Side-chain changes in a minibinder against an IS200-like transposase protein

The target is a transposase IS200-like domain-containing protein from Alphaproteobacteria.

Target sequence: MPDYRRLYIPGGTFFFTVTLKNRTSDVLTANIEALRQSWRDVRARRPFETPAAVVLPDHTHFMMTLPEDDHDYSTRIRLLKAGFTKRLPETIKGEGRKRERNIWQQRFWEHAIRDDKDYEAHVNYIHHNPVKHGYVDDADKWPFSTWHRFKRDYGKAWRPG

Starting binder sequence: MLSESERRKARYALRIVTREFNDLLDEAAFAGEDLEELEEEAEAFNAVMKRLYRRYVEGEEDDEQ

Structure prediction before any mutation:
């Protein structure tokens, strides 16, 4: 029996893809510290855990585990996007109206993790995604990933927050 | 009092309403509305949705009595 209660009930884990409007951009990886700081700030105000994450030049895939007393991932993602954007140089955002300066696609992809098998599949998808996209030929070579933590963190290239 | 079928319909309706509400907030943020004010609206909305979910999807209204 499908249990749609987990889609809104705290304690669930979700998978997200959040994407820039400009798909040829490298803004996320080039400004990784701004993203790290935005993540940190949002976690401090609205707690969540990040079981796995990877940051690509123009999009990011991550998992978010929400607390039972506050399951609003939409607000968290909205704040993450805004916190990142406000930390970018004006040259990246351009000039004009705020709508024209928004670097993000408005909608994001979401998937509720159903069970342990689904969880493992999405962790693996996240960590091997840079290889799938052709940025590297080995997950070990992509610094903007929680992969290194999962393999014993011998390098401190990326942590979401 | 809702049947299992009716509870599934309620769950689906609440999901749709939540999606549309957050689309509205995302559009408002995109248009430059104050994020702190949107956060307050989201909190109020979530409180209402939580009560409706408990009442019409989980049936917890009876537990309060």
């Amino acid at each position: 029996m499908p249990d749609y209660r987990r889609l809104y009930i705290p304690g669930g884990t979700f998978f997200f893809t959040v994407t820039l409007k400009n798909r040829t951009s490298d803004v996320l990886t080039a400004n990784i510290e701004a993203l790290r700081q935005s993540w940190r700030d949002v976690r401090a105000r609205r707690p969540f855990e990040t079981p796995a994450a990877v940051v690509l030049p123009d999009h990011t895939h991550f998992m978010m585990t929400l607390p039972e007393d506050d399951h609003d991932y939409s607000t968290r993602i909205r704040l993450l996007k805004a916190g990142f954007t406000k930390r970018l140089p004006e040259t990246i955002k351009g000039e004009g109206r705020k709508r024209e300066r928004n670097i993000w696609q408005q909608r994001f992809w979401e998937h509720a993790i159903r069970d342990d098998k689904d969880y493992e599949a999405h962790v693996n998808y996240i960590h091997h995604n840079p290889v799938k996209h052709g940025y590297v030929d080995d997950a070990d070579k992509w610094p903007f990933s929680t992969w290194h933590r999962f393999k014993r963190d011998y390098g401190k290239a990326w942590r979401p927050g | 009092m809702l049947s299992e079928s009716e509870r599934r319909k309620a769950r689906y309706a609440l999901r749709i309403v939540t999606r549309e509400f957050n689309d509205l907030l995302d559009e408002a943020a995109f248009a430059g509305e104050d994020l702190e004010e949107l956060e307050e609206e989201a909190e109020a909305f979530n409180a209402v949705m939580k009560r409706l979910y408990r009442r019409y999807v989980e049936g917890e209204e009876d537990d309060e009595q």

All structures here are computed, and every effect on binding comes from a calculated interface score rather than a measurement.

The first variant, E58→Q, is level with the starting design by the score. Neither the glutamate nor the glutamine, on binder helix 2, keeps a lasting contact with the target, so the charge appears unimportant. The start remains the running best.

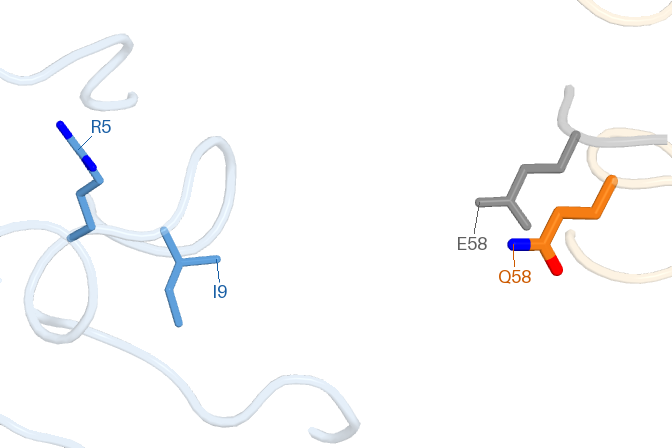
E58→Q, with the old side chain in gray, the new one in orange, and target R5 and I9 in blue. In every panel, a dashed line is a polar contact in that particular model; only those that persist from model to model count as bonds in the text.

F30→G/E39→D is predicted to weaken binding greatly. In the running best, binder F30 lies against target N102, while binder E39 forms salt bridges with target R45 and R46 and touches L79. The variant cannot be placed reliably. Losing the ring, shortening the acid or both could be responsible.

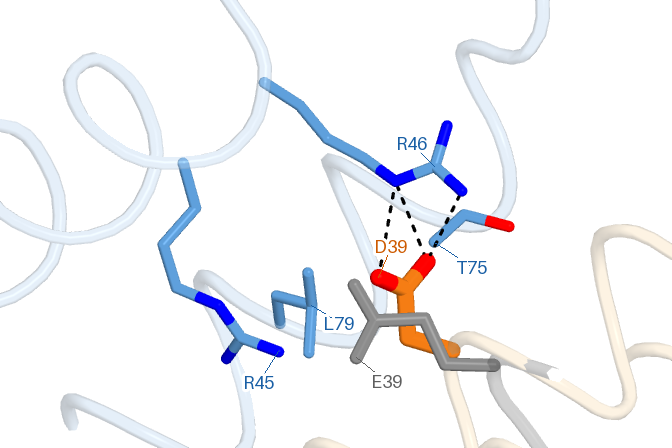
E39→D, shown with target R45, R46, T75 and L79.

With R15→P, the modelled interface deteriorates sharply. Binder R15 has no stable partner to lose, yet no dependable complex emerges. Proline lacks the backbone NH that a helix needs, so it probably distorts helix 1.

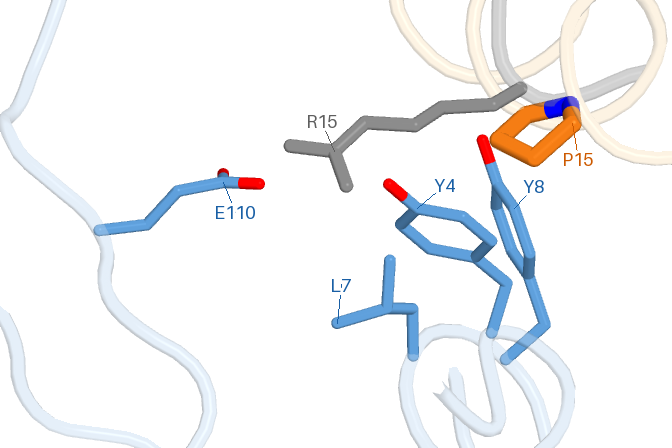
R15→P laid onto the earlier design's pose, beside target Y4, L7, Y8 and E110.

N46→R/E58→Q is far inferior by the score. Binder N46 rests against target D72 and hydrogen-bonds to it, whereas the variant's placement is uncertain. Since E58→Q alone makes little difference, the arginine is the likely cause, perhaps being too long for this spot despite its complementary charge.

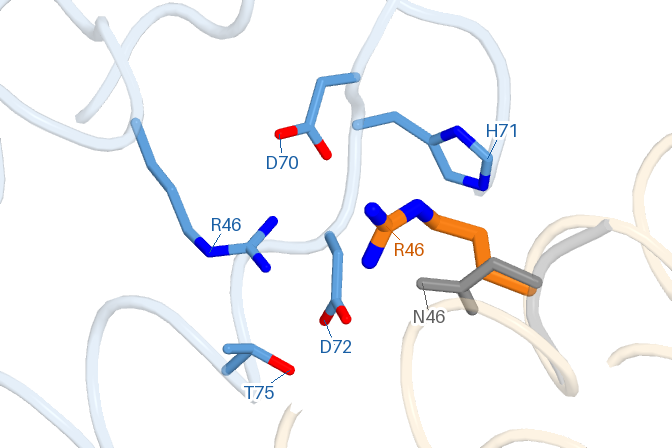
N46→R laid onto the earlier design's pose, among target R46, D70, H71, D72 and T75.

E43→D is predicted to improve binding. Both acids, on binder helix 2, form a salt bridge with target R46, so the contacts do not explain the gain. D43 is carried forward in the new running best.

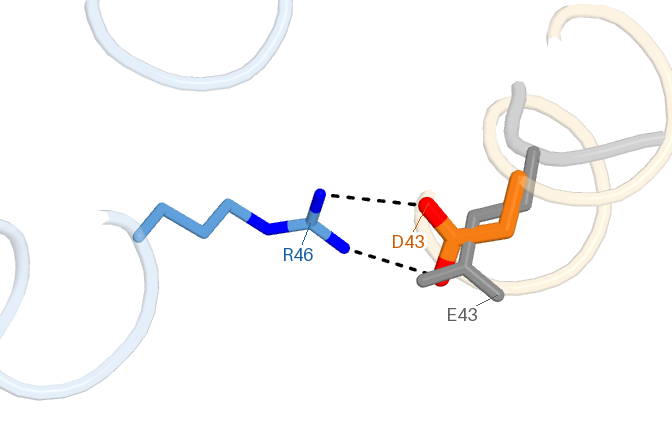
E43→D beside target R46.

L25→F is expected to hurt considerably. Binder L25, on helix 1, leans on target R78, and with phenylalanine the binder has no well-defined position. An arginine's hydrocarbon stem offers a useful packing surface, but there may be too little room here for a rigid ring.

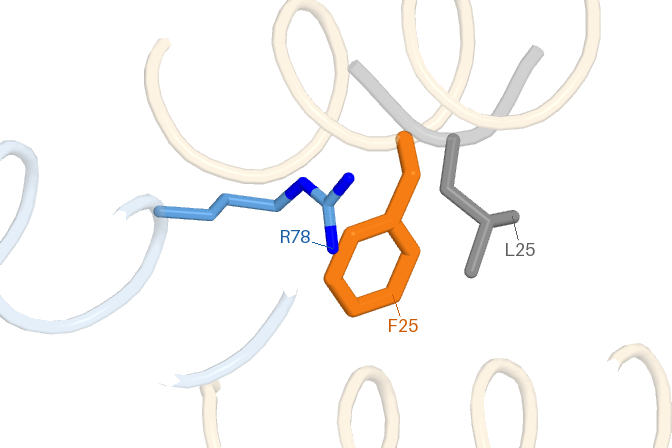
L25→F next to target R78.

R15→G is predicted to strengthen binding greatly. In the running best, binder R15 touches target L7. Glycine instead makes a backbone-to-backbone hydrogen bond with target R6, while binder T18 gains contact with target R6, and binder R19 with target Y4 and R5. Glycine usually costs helix stability, but removing the side chain plausibly lets this target segment come closer. G15 joins the running best.

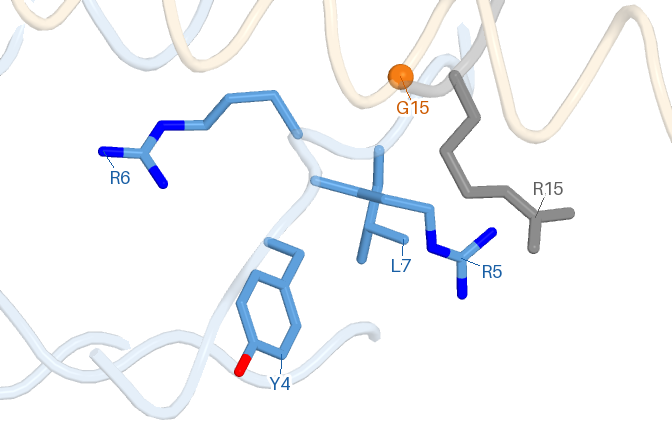
R15→G with target Y4, R5, R6 and L7.

The modelled interface deteriorates badly with E39→I/K50→E. Isoleucine still touches target L79 but cannot form the salt bridges to R45 and R46. Binder K50 hydrogen-bonds to the backbone of target D69 and lies against H71, whereas E50 meets target Y8. Binder E36 takes up target R45, but binder G15 loses its backbone bond. Lost polar pairings may explain the result, though the changes cannot be separated, and neither is kept.

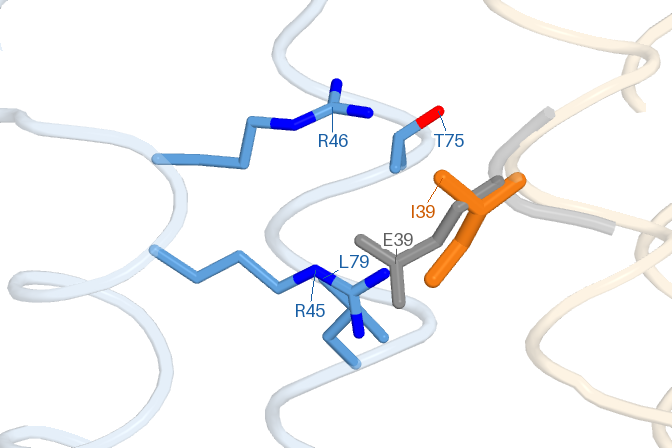
E39→I, shown with target R45, R46, T75 and L79.

R11→Q/Y12→I is superior by the score. Binder R11 has no regular partner, while Q11 hydrogen-bonds to the backbone of target Y8. Binder Y12 touches target R5, a contact that isoleucine gives up. Binder L14 and M49 now settle against target Y8, and binder F30 against target K21, although the contacts of binder G15 and T18 with target R6 disappear. A closer fit around Y8 may outweigh those losses. Both changes enter the running best, with neither credited alone.

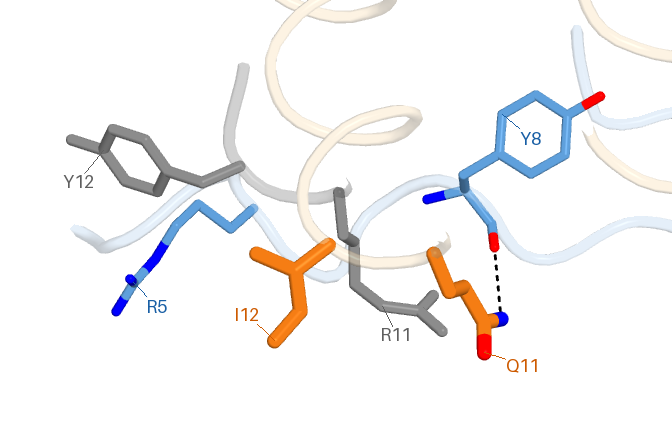
R11→Q/Y12→I near target R5 and Y8.

F30→E/D43→E leaves predicted binding about the same. The ring of binder F30 contacts target K21, N102 and Q106, while E30 forms a salt bridge with K21 and touches target R99. Binder position 43 pairs with target R46 either way. Because D43→E undoes an earlier gain, E30 might be offsetting a loss, but that is untested. The running best keeps F30 and D43.

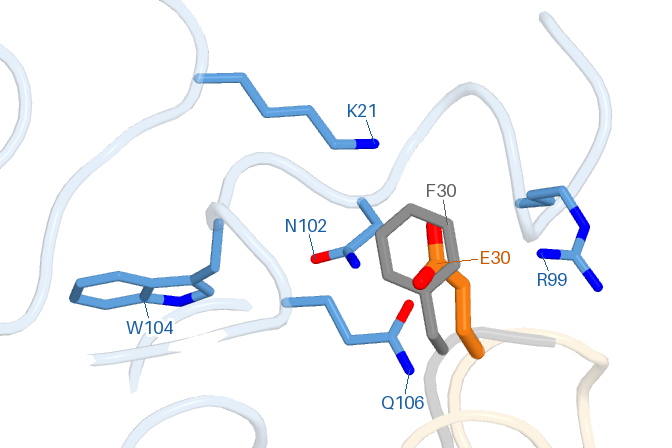
F30→E among target K21, R99, N102, W104 and Q106.

Q11→F is predicted to impair binding severely. The hydrogen bond to the backbone of target Y8 gives way to a ring that only grazes Y8 and I9, and binder L14 loses its hold on Y8. This suggests that a polar group able to engage the backbone serves better here than hydrophobic bulk.

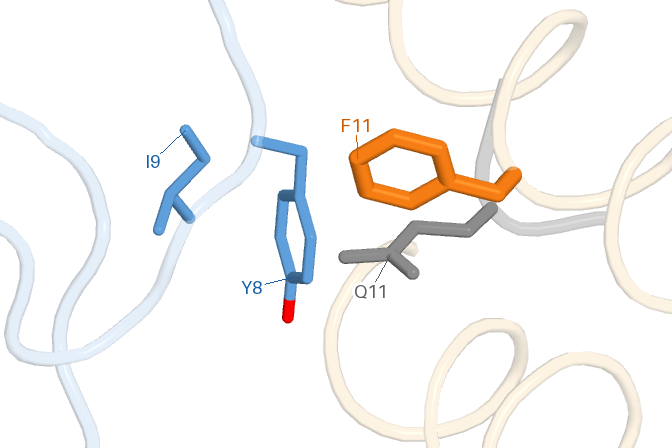
Q11→F beside target Y8 and I9.

By the score, D26→Q is far inferior to the running best. Binder D26 forms a salt bridge with target R78, whereas glutamine lies against target Q106 and hydrogen-bonds to its backbone. Binder N22 also loses its hydrogen bond to R78, and binder F30 trades target K21 and N102 for R101 and Q105. The charge pair seems to hold this part of helix 1 in place.

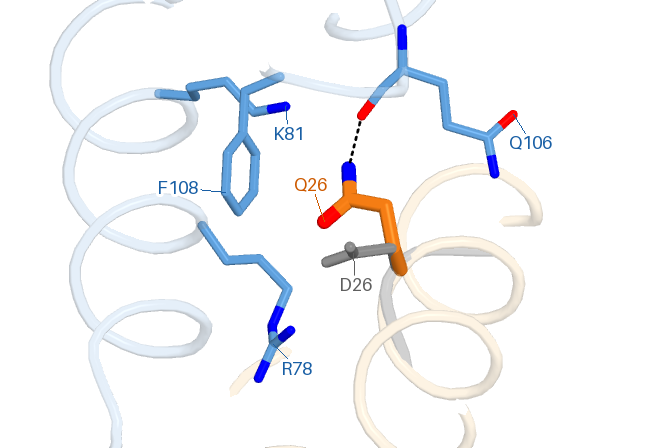
D26→Q with target R78, K81, Q106 and F108.

I12→W is expected neither to help nor to hurt appreciably. Binder I12 makes no persistent contact, while tryptophan reaches target Y4 and R5, and binder K50 gains a salt bridge with target D69. The added contacts bring no clear benefit, and I12 stays.

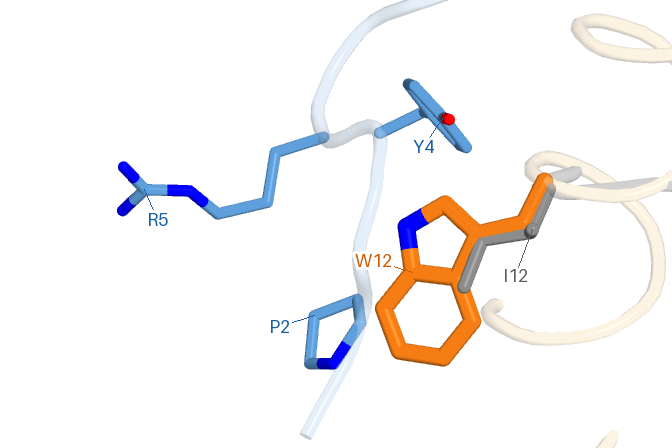
I12→W near target P2, Y4 and R5.

D26→Y is predicted to weaken binding drastically. Tyrosine cannot reproduce the aspartate's salt bridge with target R78, and no trustworthy arrangement of the complex is found. Bulk may contribute, but what this change shares with D26→Q is the loss of negative charge.

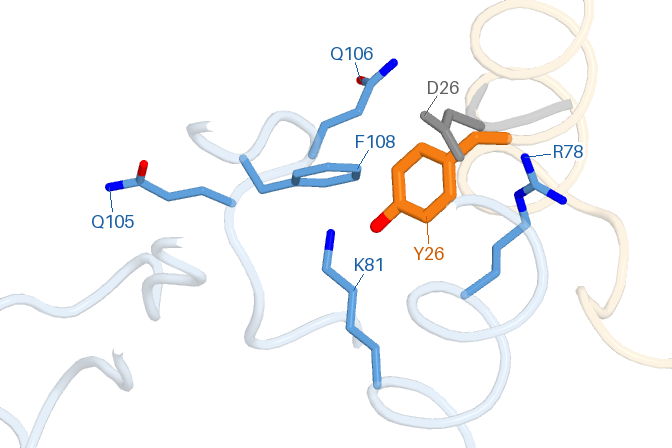
D26→Y laid onto the earlier design's pose, with target R78, K81, Q105, Q106 and F108.

With A42→D, the modelled interface deteriorates steeply. Binder A42, on helix 2, only brushes target D72 and T75. Aspartate hydrogen-bonds to T75 but brings its negative charge close to D72, and the bond from binder N22 to target R78 is lost. Repulsion probably outweighs the new hydrogen bond.

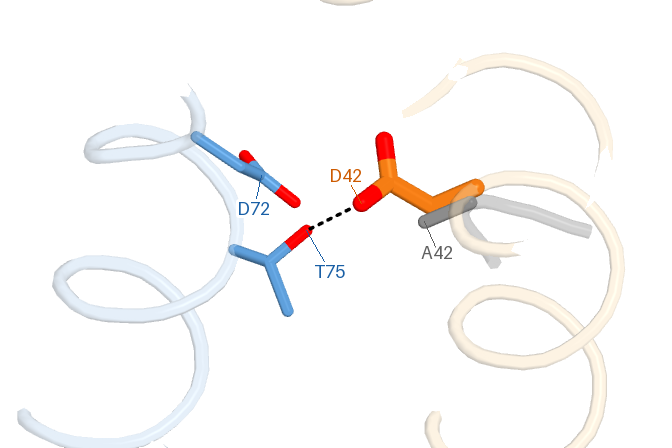
A42→D beside target D72 and T75.

N22→S roughly ties with the running best by the score. Binder N22 touches target S74 and hydrogen-bonds to target R78. Serine hydrogen-bonds to S74 and keeps a backbone-mediated bond with R78, while binder N46 loses target H71. One small polar residue apparently stands in for another, and N22 is retained.

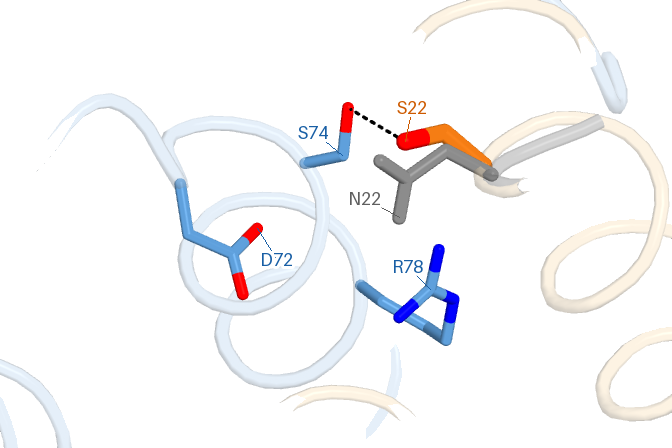
N22→S with target D72, S74 and R78.

F30→Q has little predicted effect on binding and is not carried forward. Glutamine keeps the ring's contact with target Q106 but not those with K21 and N102, suggesting that binder position 30 need not be aromatic.

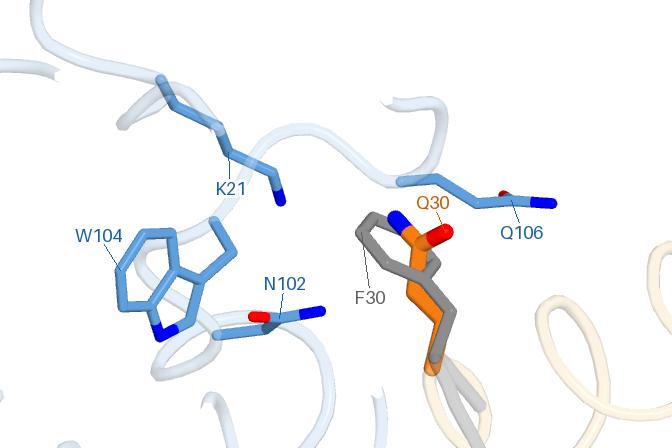
F30→Q among target K21, N102, W104 and Q106.

The best design overall carries R11→Q/Y12→I/R15→G/E43→D and is far superior to the start by the score, with a confidently predicted interface.

Final binder sequence: MLSESERRKAQIALGIVTREFNDLLDEAAFAGEDLEELEEEADAFNAVMKRLYRRYVEGEEDDEQ

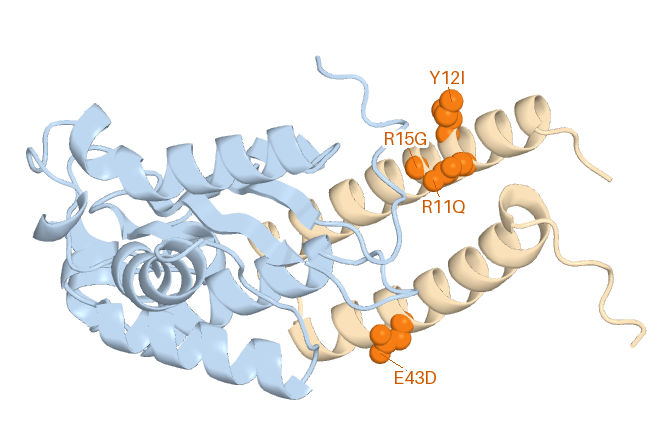
The whole final complex, with the target in pale blue, the binder in pale orange and the side chains that differ from the start as orange spheres.

The predictions favor a binder that meets this target's arginines with well-placed acids. On helix 1, binder D26 pairs with target R78, supported by a small polar residue at binder position 22 and the aliphatic side chains of L25 and A29, while binder D23 pairs with target R107. On helix 2, binder E39 bridges target R45 and R46, and aspartate is favored at binder position 43. The case for E39 is less direct, since it is never changed alone. Binder N46 supplies a compact amide for target H71 and D72.

Near the target's N-terminal loop, the predictions favor glycine at binder position 15 and a hydrogen-bonding glutamine at 11, with binder L14, M49 and Y53 gathered around target Y8. Binder positions 12 and 30 accept quite different side chains, and 58 does not need its charge. The changes to avoid in the binder are proline within helix 1, phenylalanine at 11 or 25, loss of the acid at 26, an acid at 42 facing target D72, and probably arginine at 46 or a shorter or nonpolar residue at 39.